# Mutational analysis of a minibinder against a cadherin-like domain

The target is a cadherin-like beta sandwich domain-containing protein from Actinomycetes.

Target sequence: MAKPLSIIPRIRGSIVPKNFKTISVTVSAGASTGTATVTAGSLVLGIYPAGNQDQFVDNVAISSTTLTVTLAANATAANQYKVTILEP

Starting binder sequence: SEYREIIAEALEPMAKWVLSTKNPKQRQRATRLFKQMVETLAEVLDDFDDDDEDEEFRALVRAIKQMARALRSGKLSGADLAAFFYYNFVKNQ

The predicted pose of the binder on its target:
Amino acid sequence: MAKPLSIIPRIRGSIVPKNFKTISVTVSAGASTGTATVTAGSLVLGIYPAGNQDQFVDNVAISSTTLTVTLAANATAANQYKVTILEP
Amino acid sequence: SEYREIIAEALEPMAKWVLSTKNPKQRQRATRLFKQMVETLAEVLDDFDDDDEDEEFRALVRAIKQMARALRSGKLSGADLAAFFYYNFVKNQ
């Protein structure tokens, strides 16, 4: 079992416990966005296709507790991604 | 260290995606996202004390910070940095 990653930044900046996590996000057929619920203050560290990908990824962003994957055009079939985040 | 592996796991699939994407528009988008994610990771790691981890992890932190600086100065493209990261940290482990 991999050791949980807990990054505790030293005093030069904020001291904030952090946890790496990979979540799944699906963009449904006919949609250009897919969402997942995340902890407020989470940061996006990576995204990659985890299944069907028929449209280009335009953006991945977090606003408050909502992580949104945005495609450049509407998905033709469901597109599936893994998103790596750092939780506070 | 385990931190090196976890950081590589977060960034490796994205770097591979940038390098393998043949469509220029998707590559530009993936490269921009990779740049943003390297810069985010550099900020997270800025507060790490070199004394807290082994030399391999400290070298990774320094390399990520150097990549972020090169991206901010405009000296290297994000695709160049994705290739650098992949071959120096993922492939050469």

All structures here are computed, so every effect on binding is a prediction rather than a measurement.

## Round 1: T40E

T40E, in binder helix 2, is predicted to impair binding severely. T40 rests against L43 on a target strand, whereas the mutant cannot be placed reliably. A charged carboxylate probably suits this nonpolar surface poorly. The starting design remains the template, the best design so far.

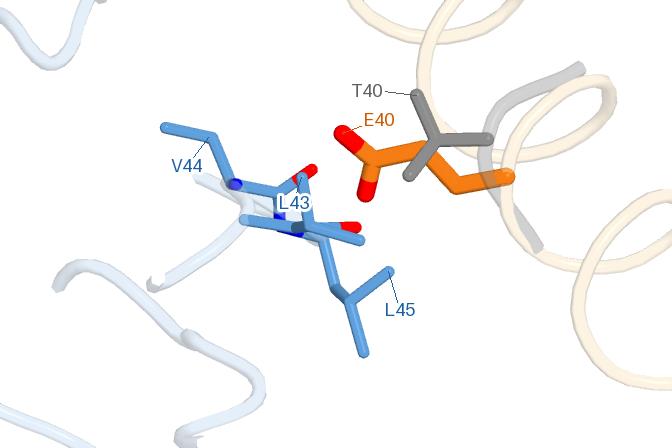
T40E overlaid on the earlier pose, with the old side chain gray, the new one orange and target L43, V44 and L45 blue. Only one of the repeated predictions is pictured each time, with dashes for its possible hydrogen bonds; a bond that most other predictions lack is treated as absent in the text.

## Round 2: W17N and M37H

Together, W17N and M37H are computed to be highly unfavorable. In the template, W17 in helix 1 covers target P49, Q53 and V57, while M37 in helix 2 lies across target L45, G46 and I47. The rejected mutant has no dependable binding orientation. Lost hydrophobic packing is a likely cause, although the two effects cannot be separated.

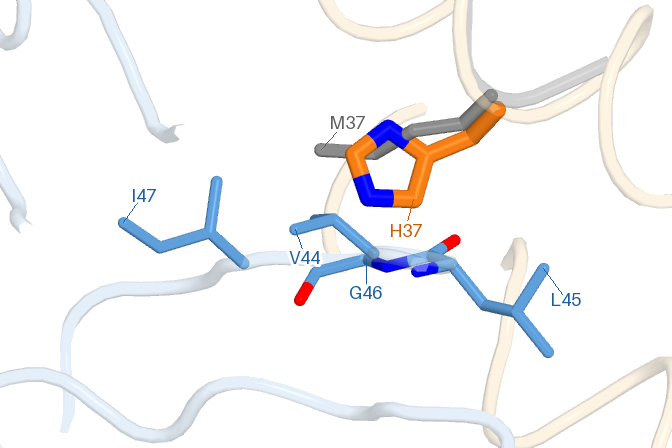
M37H overlaid on the earlier pose, beside target V44, L45, G46 and I47.

## Round 3: D47E

D47E is predicted to improve binding and enters the template. D47 in binder helix 2 only grazes target R12, and the longer E47 has no persistent partner. The binder shifts on the target, but the contacts do not explain the gain.

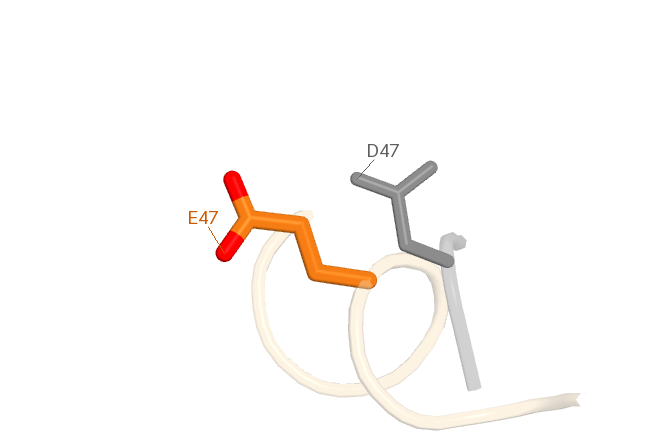
D47E, with the old binder superimposed on the new pose.

## Round 4: Q36R

Q36R is predicted to be tolerated, with essentially no change in binding. Q36 in binder helix 2 scarcely reaches target N59, whereas arginine hydrogen-bonds to N59 and the backbone of target V60. The cost of desolvating and ordering this long side chain may offset those bonds. The template keeps Q36.

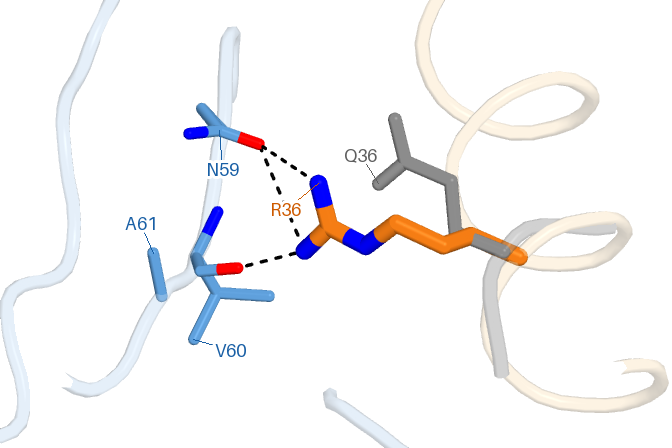
Q36R beside target N59, V60 and A61.

## Round 5: P13M

P13M, in binder helix 1, is computed to be favorable and is retained. Both residues contact target Y48, but methionine may fit the ring better while relieving a proline's distortion of the helix.

As the pose adjusts, binder Y3 meets target F20 and hydrogen-bonds to the target K18 backbone, and binder I6 reaches target K21. Binder Q26 loses its hydrogen bond to the target V57 backbone, and binder R32 its salt bridge to target D58.

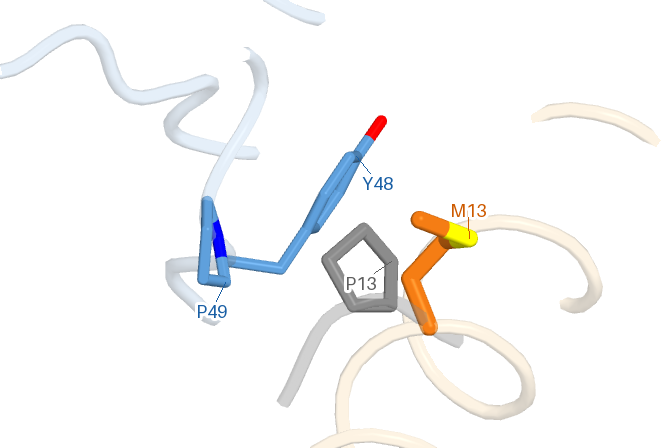
P13M near target Y48 and P49, with the old binder aligned to the new pose.

## Round 6: L41I

The L41I mutant is expected to be a weaker binder and is set aside. Either side chain in helix 2 touches target L45, but binder R29 loses contact with target F56. Isoleucine branches closer to the backbone, which may disturb how the helix sits.

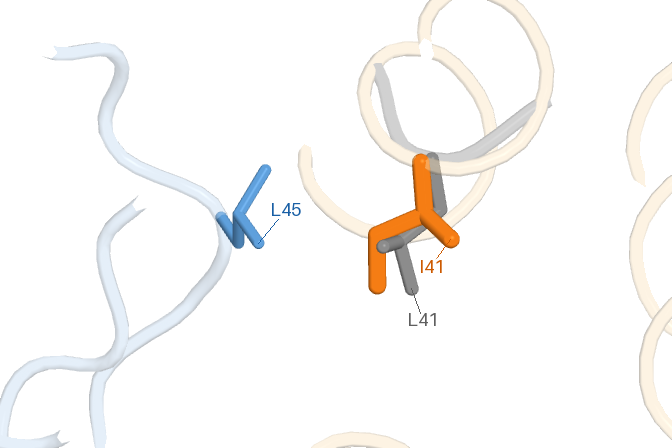
L41I near target L45, with the old binder aligned to the new pose.

## Round 7: D51Y and F57A

The pair D51Y and F57A is predicted to be advantageous, and both join the template. Neither binder position, 51 in a loop or 57 in helix 3, steadily contacts the target before or after. The pose moves and binder Y3 loses its hydrogen bond to target K18, leaving the benefit unexplained.

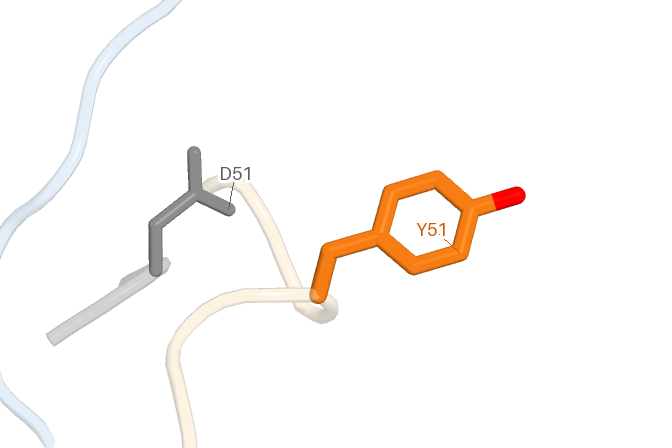
D51Y, with the old binder superimposed on the new pose.

## Round 8: I7V and M37N

Combining I7V with M37N is predicted to impair binding, so neither is kept. In helix 1, the smaller V7 preserves contact with target F20. N37 maintains contact with target L45 in a shifted pose, hydrogen-bonds to its backbone and also touches target G46. These additions may not repay the loss of nonpolar bulk.

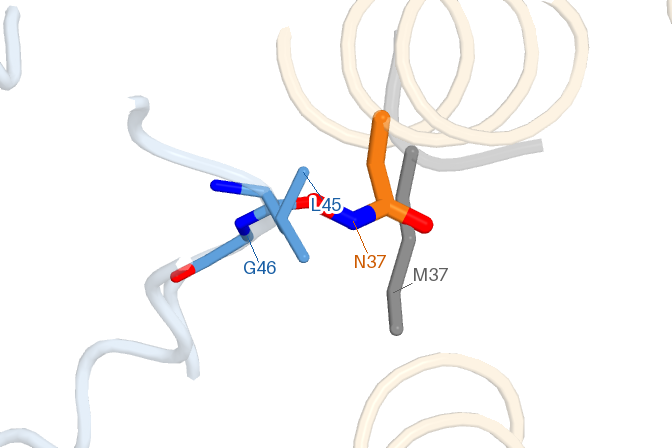
M37N beside target L45 and G46.

## Round 9: M37N

M37N alone is computed to be strongly unfavorable and is discarded. The binder shifts, and N37 touches target L45 and G46 without the backbone hydrogen bond. An amide lacking a partner is plausibly a poor substitute for methionine against L45. The milder loss in round 8 suggests that I7V helps accommodate it.

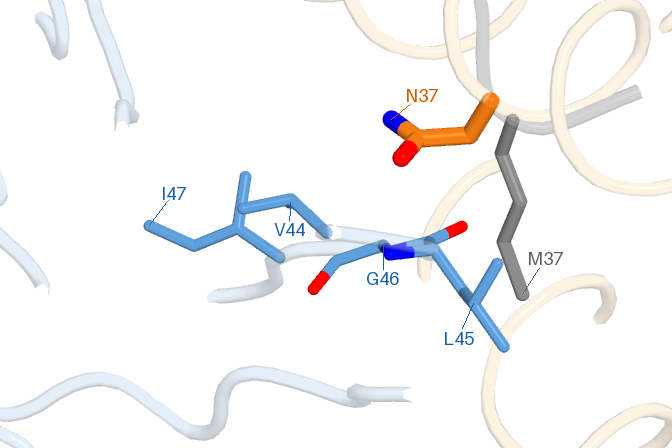
M37N beside target V44, L45, G46 and I47.

## Round 10: E55D

E55D is computed to be neutral, and the template is unchanged. This position in binder helix 3 keeps its charge and has no lasting target contact in either form. The pose shifts and binder A10 parts from target Y48, apparently at little net cost.

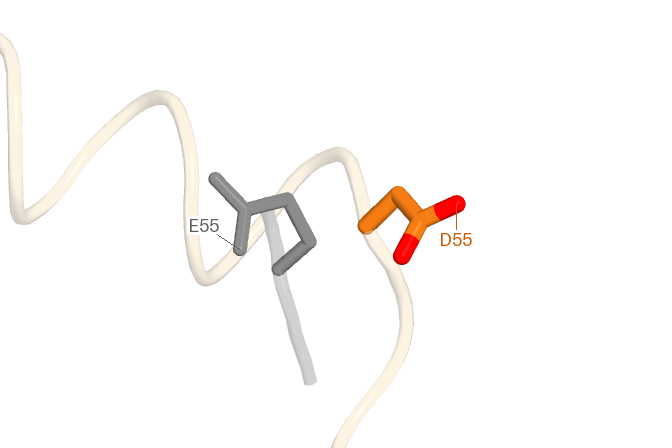
Close-up of E55D in the binder.

## Round 11: M14Q, Q36R and M37N

The triple mutant M14Q, Q36R and M37N is expected to be a stronger binder and becomes the template. In helix 1, Q14 keeps methionine's contacts with target G46 and I47, gives up target Y48 and hydrogen-bonds to the I47 backbone. R36 bonds to target N59 and the V60 backbone, where Q36 has no stable contact. N37 touches target G46 as well as L45, and the shifted pose brings binder L33 against target I47.

Alone, Q36R is neutral on an earlier template and M37N is predicted to be very damaging, so context appears to matter. Binder Q14 and N37 meet the same target strand and may form a compatible polar patch, but M14Q is not tested separately.

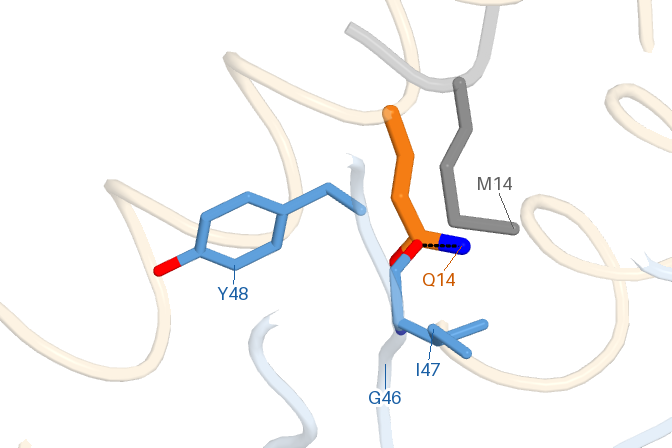
M14Q beside target G46, I47 and Y48.

## Round 12: E56A

E56A, in binder helix 3, is predicted to be damaging and is not adopted. The pose changes, yet neither glutamate nor alanine consistently touches the target, so direct contacts offer no explanation.

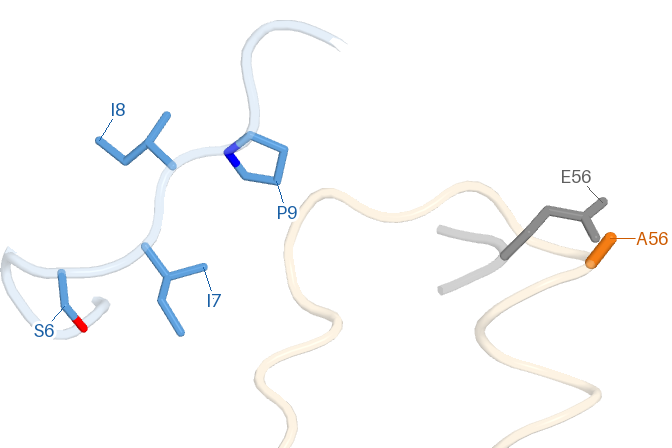
E56A with target S6, I7, I8 and P9.

## Round 13: Y3R and D49E

Y3R and D49E are jointly predicted to improve binding, and both carry forward. Y3 in binder helix 1 contacts target V16 and F20, while R3 retains only F20 in an altered pose. Binder loop residue 49 has no steady partner in either form. Arginine can lie against an aromatic ring, but the contacts credit neither mutation with the gain.

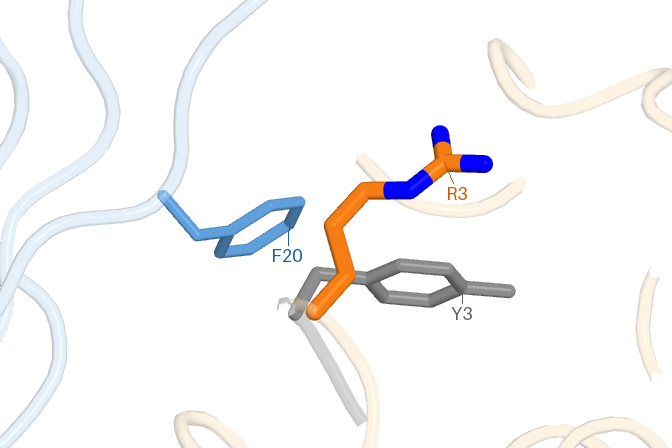
Y3R near target F20, with the old binder aligned to the new pose.

## Round 14: T40I

T40I is computed to be unfavorable, so the template keeps threonine. Both side chains sit against target L45, and the added nonpolar bulk finds no new partner. Taken with T40E, this suggests that the site prefers a small residue.

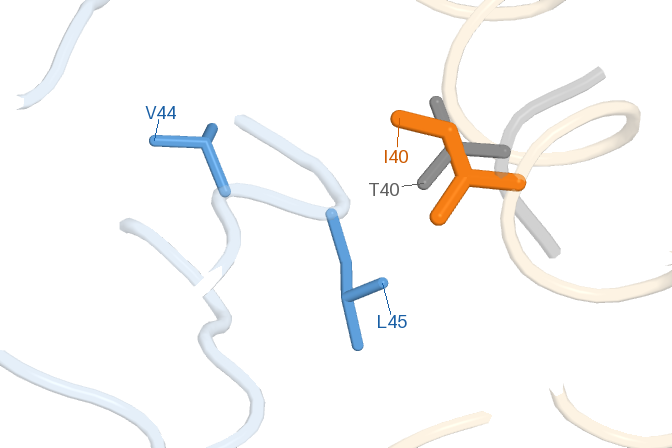
T40I beside target V44 and L45.

## Round 15: D46W

D46W, in binder helix 2, is predicted to be severely damaging and is rejected. Neither residue holds a target contact, but binder I6, A10 and W17 separate from target T84, Y48 and Q53, respectively. The bulky ring or the lost charge may indirectly unsettle helix 1.

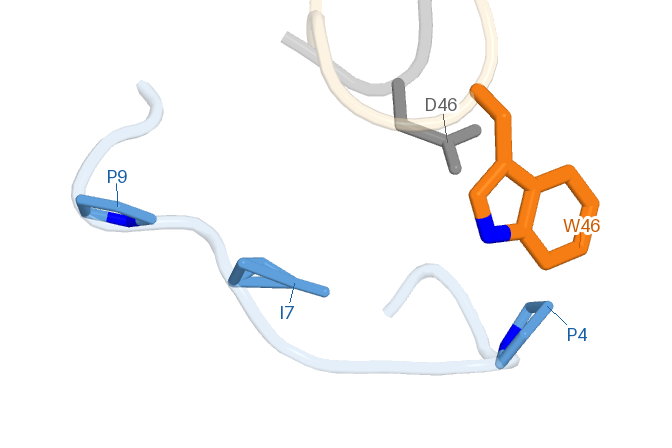
D46W with target P4, I7 and P9.

## Round 16: E49M

With E49M, the design is expected to be a weaker binder, and E49 stays. This loop position lacks a regular target partner either way, but the pose moves, and binder I6 and A10 lose target T84 and Y48, respectively. A carboxylate may support the loop better than a nonpolar chain does.

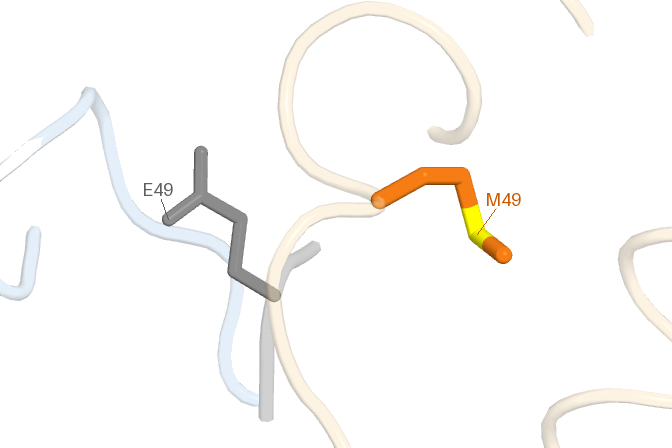
E49M, with the old binder superimposed on the new pose.

## Round 17: A10S and R36E

A10S with R36E is predicted to impair binding, and the template stands. In helix 1, S10 adds a hydrogen bond to target T84 but loses alanine's contact with target Y48. E36 forfeits arginine's bonds to target N59 and V60, consistent with a carboxylate's inability to donate hydrogen bonds.

In the shifted pose, binder Q14 bonds to the target L45 backbone but no longer nestles against target I47. Binder V44 gains target F20, and binder I6 loses target T84. Neither mutation can be blamed alone.

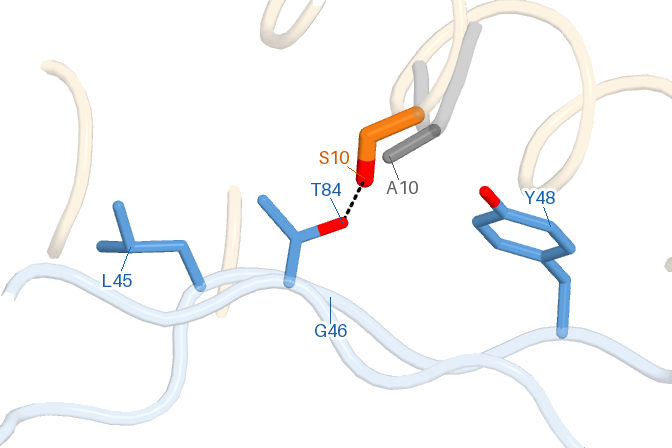
A10S beside target L45, G46, Y48 and T84.

## Final design

The round 13 template is the best overall, carrying Y3R, P13M, M14Q, Q36R, M37N, D47E, D49E, D51Y and F57A. It is expected to be a much stronger binder than the starting design, and its interface is modeled with confidence.

Final sequence: SERREIIAEALEMQAKWVLSTKNPKQRQRATRLFKRNVETLAEVLDEFEDYDEDEEARALVRAIKQMARALRSGKLSGADLAAFFYYNFVKNQ

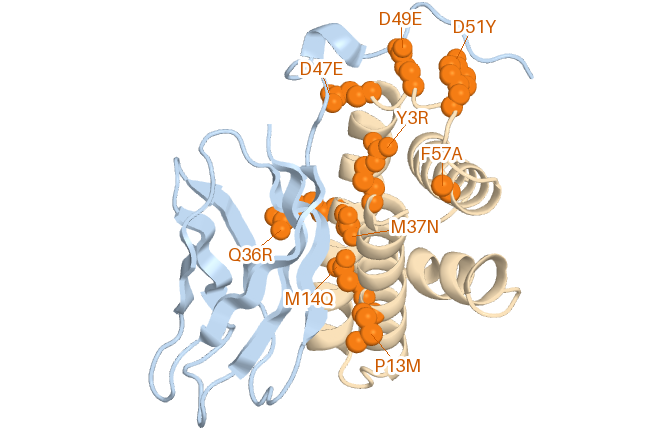
The final complex, with the target pale blue, the binder pale orange and side chains that differ from the start as orange spheres.

## What the predictions favor

On binder helix 1, the predictions favor largely nonpolar packing. R3, I6 and I7 gather around target F20, a small A10 and a flexible M13 meet target Y48, and the large aromatic W17 spans target I47 to P49, Q53 and V57. On helix 2, a small T40 and a leucine at 41 suit target L45, while L33 and V44 cover target I47 and L86, respectively.

Polar contacts complete the modeled interface. Binder R29 and E47 form salt bridges with target D58 and K18, respectively. Binder Q14, R36 and N37 are favored as a set, with the amides against target L45 to I47 and the arginine bonding to target N59 and V60.

The predictions argue against glutamate or isoleucine at binder position 40, isoleucine at 41, asparagine at 37 on its own, and replacing W17 and M37 together with polar residues. They also favor keeping binder positions 46, 49 and 56 acidic, even though these make no steady contact with the target.